# Shaping a minibinder for an Opisthorchis felineus DB domain protein

The target is a protein from Opisthorchis felineus containing DB, a domain of unknown function.

Target sequence: MSRFIILVTAVLLNEAVSQNIFDYRACMRGCQIRDSYLCLVICSVDEKQRCATRYSQNLRAKLRCLNAAYDDCVAWPTNYADFFTMCNTVFIDGGKLR

Starting binder, 72 residues: NLDEKEKKGLLARIERIIKWAKENGDKELEKELKEAYKQIKAKPPDDPEVEKIALKAVFAYAAAMFKAEAQQ

In silico complex, binder last:
């Protein structure tokens, strides 16, 4: 358990997204243990990049990947007041015009 | 707040995003990220501004990924 979490964290800091070994839920669990909002945001951005890279040639599969990640994000048990807003910023808008 | 190891990892991540911006021809993101890197490097890791600058940079990256997809 601990070694796997450390490995996932280290891979996120290097190039895990480009290698498609990234596990979004494992990343979020590790960041939650650390109680780090920035860490949770980084997990979510990395999952967005994984979806975009993995399914670059298949829009339907890409949207399904992003929607599944969004559902996990908004349902994630956190104490952060505007966590729902963060999920929307990363997965729905990507760059909301506000 | 970050410790020194976390700040080093954050700077390394920003460097990788800068490389992505260069490869995608996104000069506005590249400039923004280089400024973020400079500001974070100059501050101690426990400075609350470090996290604020990092969040802005990561959200800018998320937005740039979406824009790059739209241009295909």
């Amino acid at each position: 358990m601990s070694r796997f979490i450390i490995l996932v964290t280290a891979v996120l800091l290097n190039e895990a997204v480009s290698q498609n070994i990234f596990d979004y839920r494992a990343c979020m669990r590790g960041c939650q243990i650390r109680d780090s909002y920035l860490c949770l945001v980084i997990c979510s951005v990395d999952e967005k990049q994984r979806c975009a890279t993995r399914y670059s040639q298949n829009l339907r599969a890409k949207l399904r990947c992003l929607n599944a990640a969004y559902d996990d994000c908004v349902a994630w048990p956190t104490n952060y007041a505007d966590f729902f807003t963060m999920c929307n910023t990363v997965f729905i808008d990507g760059g909301k015009l506000r | 707040n970050l410790d020194e190891k976390e700040k080093k990892g954050l700077l390394a991540r920003i460097e990788r995003i800068i490389k992505w911006a260069k490869e995608n021809g996104d000069k506005e993101l590249e400039k923004e990220l280089k400024e973020a890197y400079k500001q974070i490097k100059a501050k101690p890791p426990d400075d609350p501004e470090v996290e604020k600058i990092a969040l802005k940079a990561v959200f800018a990256y998320a937005a740039a990924m979406f824009k790059a997809e739209a241009q295909q």

The site is mostly helical. Target residues Y37, L38, V41, I42 and V45 form a hydrophobic strip, bordered by polar R34, D46, K48 and Q49. Nearby, target M86, T89 and V90 lead into a loop at D93 to G95. The binder lays helix 3 along this surface, with further contacts from helix 1.

Every structure and binding outcome here is a prediction, with no experimental measurement behind it. Each design makes substitutions in the reference, the best binder so far, and is compared with it.

## 1. E51M

Problem: With E51M, is binding to the target tightened or loosened?

Solution: Loosened, the prediction says. Binder E51, on helix 3, only grazes target Y37 and L38. Methionine might seem to suit those neighbours, but the variant cannot be placed reliably, so contacts do not explain the loss. E51 stays.

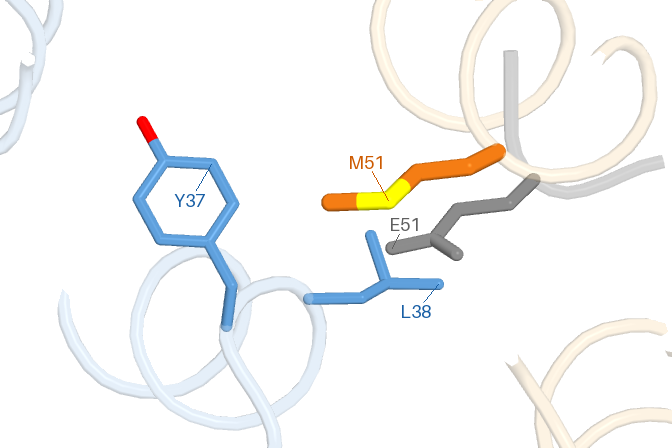
E51M beside target Y37 and L38, with the old side chain gray, the new one orange and target residues blue. Here and below, any dashes link polar atoms that lie close in one sampled model; the text goes by what most predictions agree on, which may be fewer bonds.

## 2. G9H

Problem: What does G9H do to the binder's affinity?

Solution: Nothing meaningful; predicted affinity holds steady. Neither glycine nor histidine keeps a lasting contact with the target from this helix 1 position. The reference keeps G9.

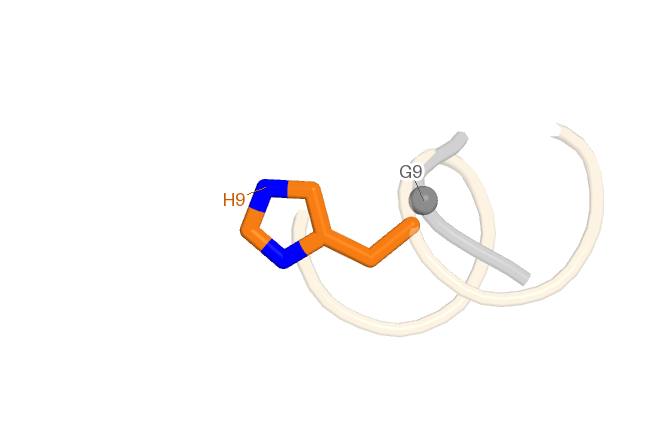
G9H, with no target residue close enough to draw.

## 3. A62K

Problem: Is binding gained or reduced with A62K?

Solution: Reduced, as modelled. Binder A62, on helix 3, rests against target V45 and hydrogen-bonds through its backbone to target K48. No dependable binding arrangement emerges with lysine, perhaps because a long, positive side chain is crowded here and repelled by K48. A62 stays.

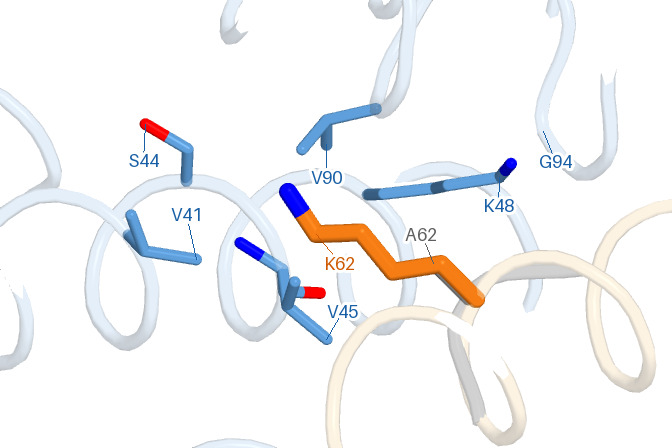
A62K laid onto the reference pose, among target V41, V45, K48 and V90.

## 4. E51V+A54I

Problem: If E51V+A54I were built, would it beat the reference at binding?

Solution: Probably not; it is predicted to fall short. On helix 3, binder E51 skims target Y37 and L38, while binder A54 sits against L38. The variant's placement is uncertain. Branched side chains may fit poorly here, but neither substitution can be blamed alone. Both are dropped.

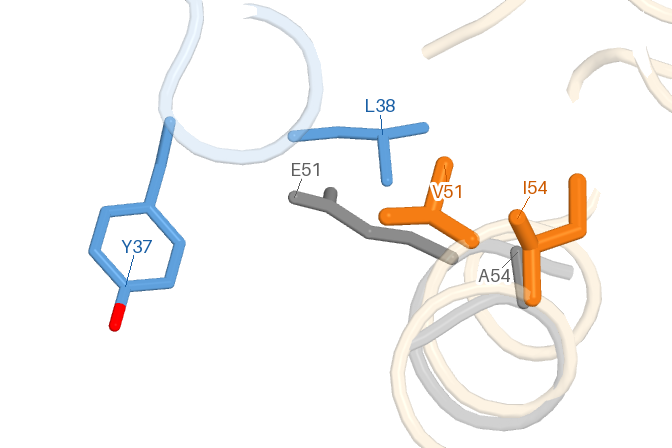
E51V+A54I near target Y37 and L38.

## 5. L2M

Problem: Does L2M tighten or loosen binding?

Solution: Seemingly neither, in the prediction. From the binder's opening loop, leucine and methionine alike only brush target L38, so one marginal hydrophobic contact replaces another. L2 stays.

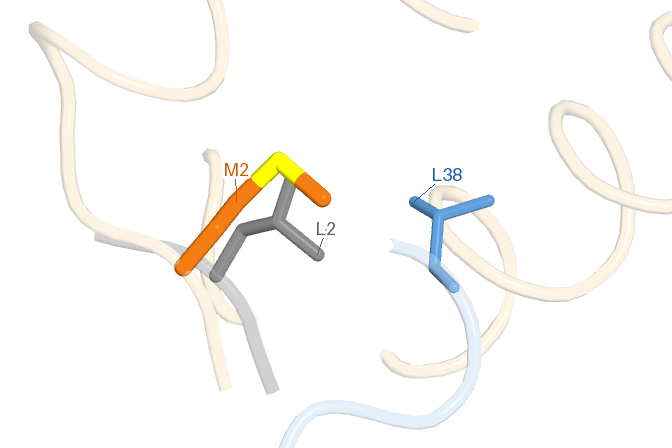
L2M beside target L38.

## 6. R13F

Problem: What does R13F do to affinity for the target?

Solution: It raises predicted affinity greatly. Binder R13, on helix 1, lies against target I42 and forms a salt bridge with target D46. Phenylalanine keeps the I42 contact, and the binder shifts: its R16 takes over D46, its V58 meets target V41, and its M65 meets target V45.

An aromatic ring plausibly suits the hydrophobic strip better than a charged group, and D46 still has a partner. R13F enters the reference.

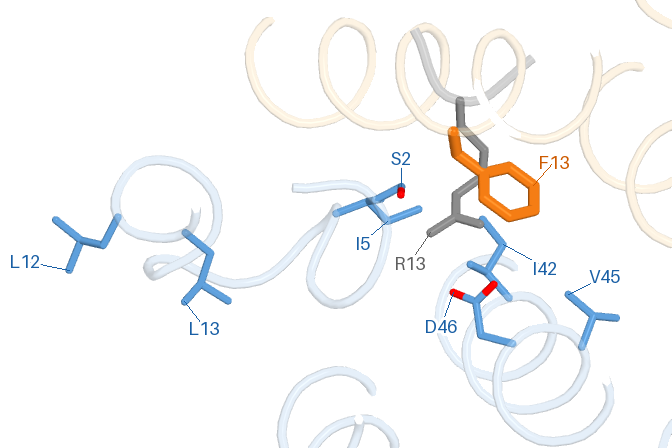
R13F with target I42, V45 and D46.

## 7. F13K

Problem: Is binding gained or reduced with F13K?

Solution: Sharply reduced, by prediction. Lysine gives up target I42 and pairs with target D46. The binder moves, losing the contacts that its R16, V58 and M65 gained with phenylalanine. A positive residue at 13 appears to compete with R16 while leaving hydrophobic surface uncovered. F13 stays.

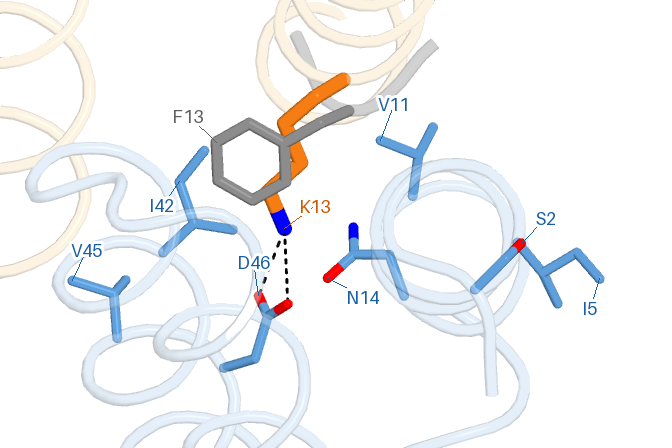
F13K with target I42, V45 and D46.

## 8. F13Q

Problem: Assuming F13Q were made, would it outbind the reference?

Solution: Probably not; it is expected to fall far short. The ring against target I42 is gone, and the variant finds no convincing pose. Since glutamine is neutral, avoiding positive charge seems insufficient; the ring's own packing probably matters. F13 is retained.

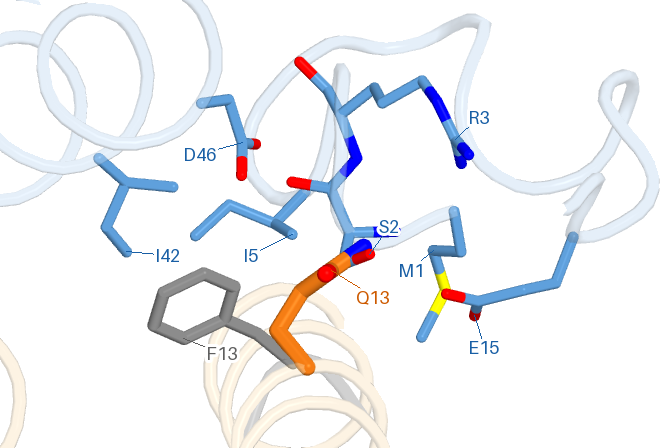
F13Q laid onto the reference pose, near target I42 and D46.

## 9. A63I+F66N

Problem: With A63I+F66N, is binding tightened or loosened?

Solution: Tightened, as computed. On helix 3, binder position 63 trades contact with target G95 for T89. Binder F66 leans on target G94; asparagine keeps that contact, adds D93, and hydrogen-bonds to target K48 and the backbone of V90 and D93. As the binder resettles, its A62 reaches target V90 and its M65 leaves target V45.

A small amide plausibly suits the exposed backbone where the target helix ends, although this design cannot divide credit between the substitutions. Both join the reference.

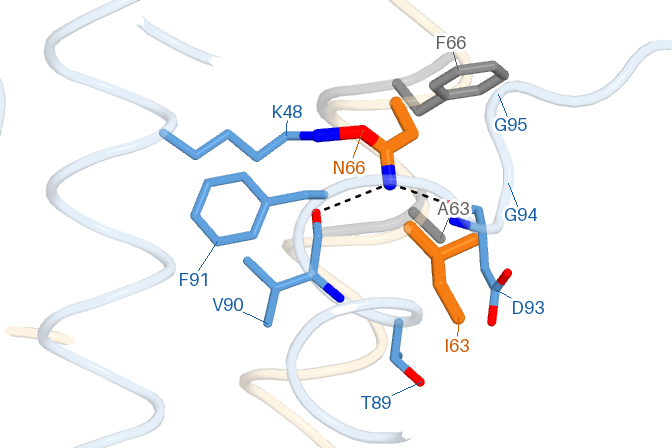
A63I+F66N among target K48, T89, V90, D93 and G94.

## 10. V58A

Problem: What does V58A do to affinity?

Solution: Little; modelled affinity stays level. Binder V58, on helix 3, contacts target V41, I42 and V45, whereas alanine hardly reaches V41 and V45. New packing may compensate: binder F13, F59 and E69 meet target V45, V90 and K62, respectively. V58 stays.

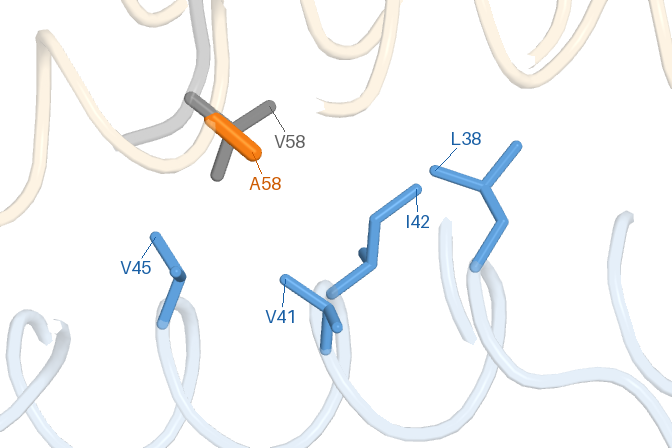
V58A facing target L38, V41, I42 and V45.

## 11. N66I

Problem: Is binding gained or reduced with N66I?

Solution: Predicted binding is greatly reduced. Isoleucine touches target K48 and G94, but its side chain cannot replace asparagine's hydrogen bonds to K48 and the backbone of target V90 and D93. With binder I63 unchanged, this suggests that N66's polar contacts matter in their own right. N66 stays.

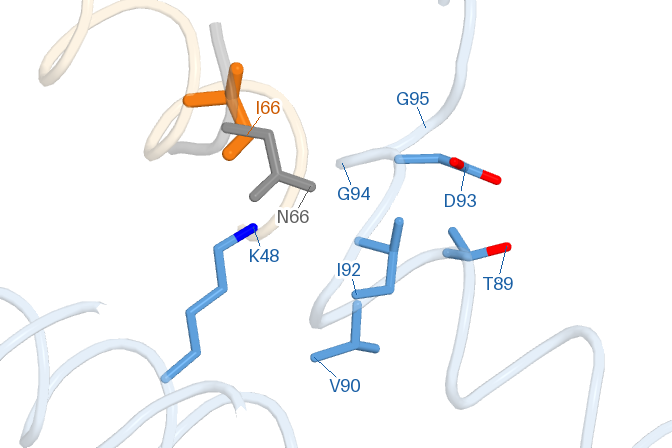
N66I beside target K48, V90, D93 and G94.

## 12. I17L

Problem: Would an I17L variant, once built, beat the reference at binding?

Solution: Most likely yes, on this prediction. Binder I17, on helix 1, has no persistent target contact, and leucine only just reaches target Q49. Meanwhile, binder F13 gains packing against target V45, and binder Y61 against Q49. The benefit may be indirect, with leucine's different branching letting neighbours settle. I17L is carried forward.

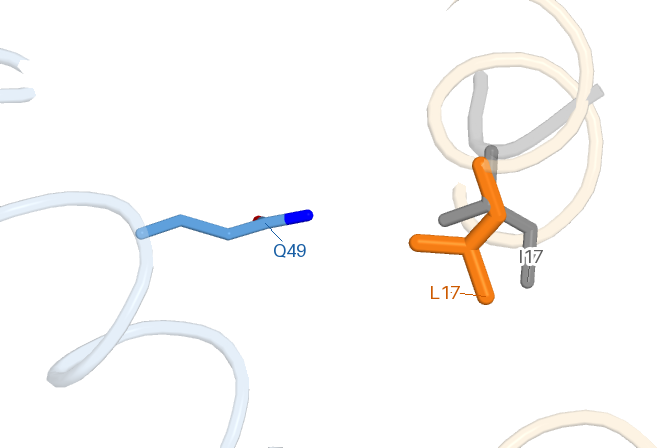
I17L near target Q49.

## 13. I63P

Problem: Does I63P tighten or loosen binding?

Solution: Apparently neither, as modelled. Proline keeps the contact with target T89 and adds D93. Binder V58 trades target V45 for V41, and binder F59 gains target Y37, while binder Y61 and K67 lose packing against target Q49 and G94. Proline often strains helices, but here gains and losses may cancel. I63 stays.

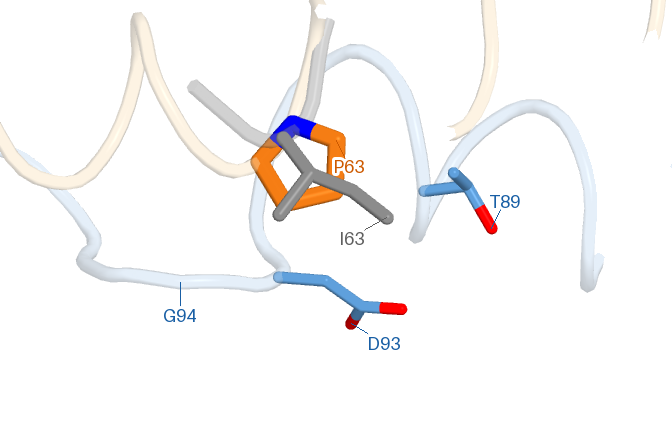
I63P with target T89, D93 and G94.

## 14. L10G

Problem: What does L10G do to the binder's affinity?

Solution: It lowers predicted affinity steeply. Binder L10, on helix 1, covers target L38. Glycine loses that contact, and the backbone hydrogen bond from binder N1 to target R34 also disappears. Lost hydrophobic packing is a likely cause, and glycine may also weaken the helix. L10 stays.

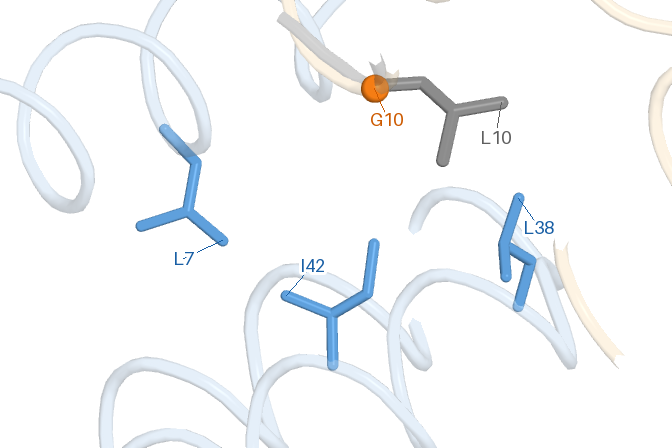
L10G near target L7, L38 and I42.

## 15. R16K+A62G

Problem: Is binding gained or reduced with R16K+A62G?

Solution: Much reduced, in the computation. On helix 1, lysine preserves arginine's salt bridge to target D46 and hydrogen bond to target Q49, but lies near the target's positive R3. On helix 3, glycine keeps the backbone bond to target K48 but loses V90. Binder V58 gains target V41.

Repulsion, lost packing or a more flexible helix could each contribute; the paired substitutions leave this unresolved. Neither is kept.

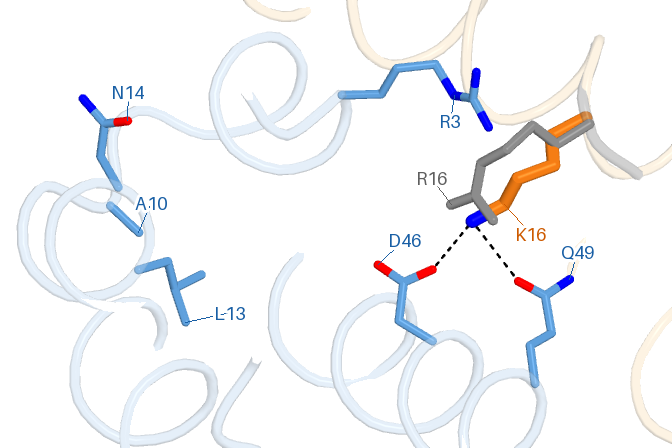
R16K with target R3, D46 and Q49.

## 16. F13I

Problem: If F13I were built, would it bind better than the reference?

Solution: Probably not; weaker binding is predicted. Binder F13 spans target I42 and V45. Isoleucine instead touches target N14, to which binder R16 also gains a hydrogen bond. Hydrophobicity alone seems insufficient without the ring's reach and shape. F13 stays.

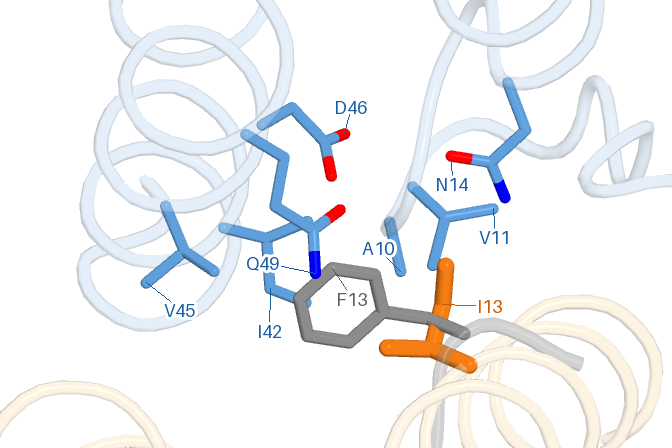
F13I among target N14, I42 and V45.

## What the target wants

The best binder is design 12, carrying R13F+I17L+A63I+F66N. It is predicted to bind far better than the start, with a confidently modelled interface.

Final sequence: NLDEKEKKGLLAFIERLIKWAKENGDKELEKELKEAYKQIKAKPPDDPEVEKIALKAVFAYAIAMNKAEAQQ

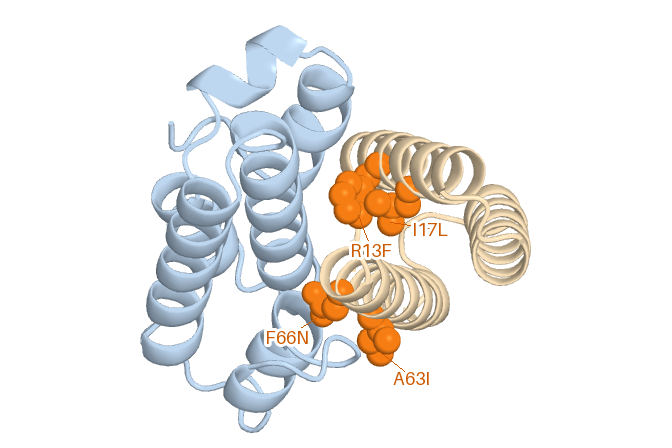
The final complex, with the target pale blue, the binder pale orange and side chains that differ from the start as orange spheres.

The predictions favor hydrophobic cover for the target's strip: binder L10 against L38, an aromatic F13 across I42 and V45, and leucine at 17, probably as support. Binder L55 and F59, never varied, extend that cover over target Y37, V41, M86 and T89.

At the edges they favor polar partners: binder R16 for target D46 and Q49, and especially binder N66 for target K48 and the backbone around V90 and D93. Alanine suits binder position 62, while positions 2, 9, 58 and 63 tolerate the alternatives tried singly.

They disfavor positive or polar residues, and even isoleucine, at binder position 13, along with glycine at 10, methionine at 51, lysine at 62 and isoleucine at 66. E51V+A54I and R16K+A62G are disfavored as pairs.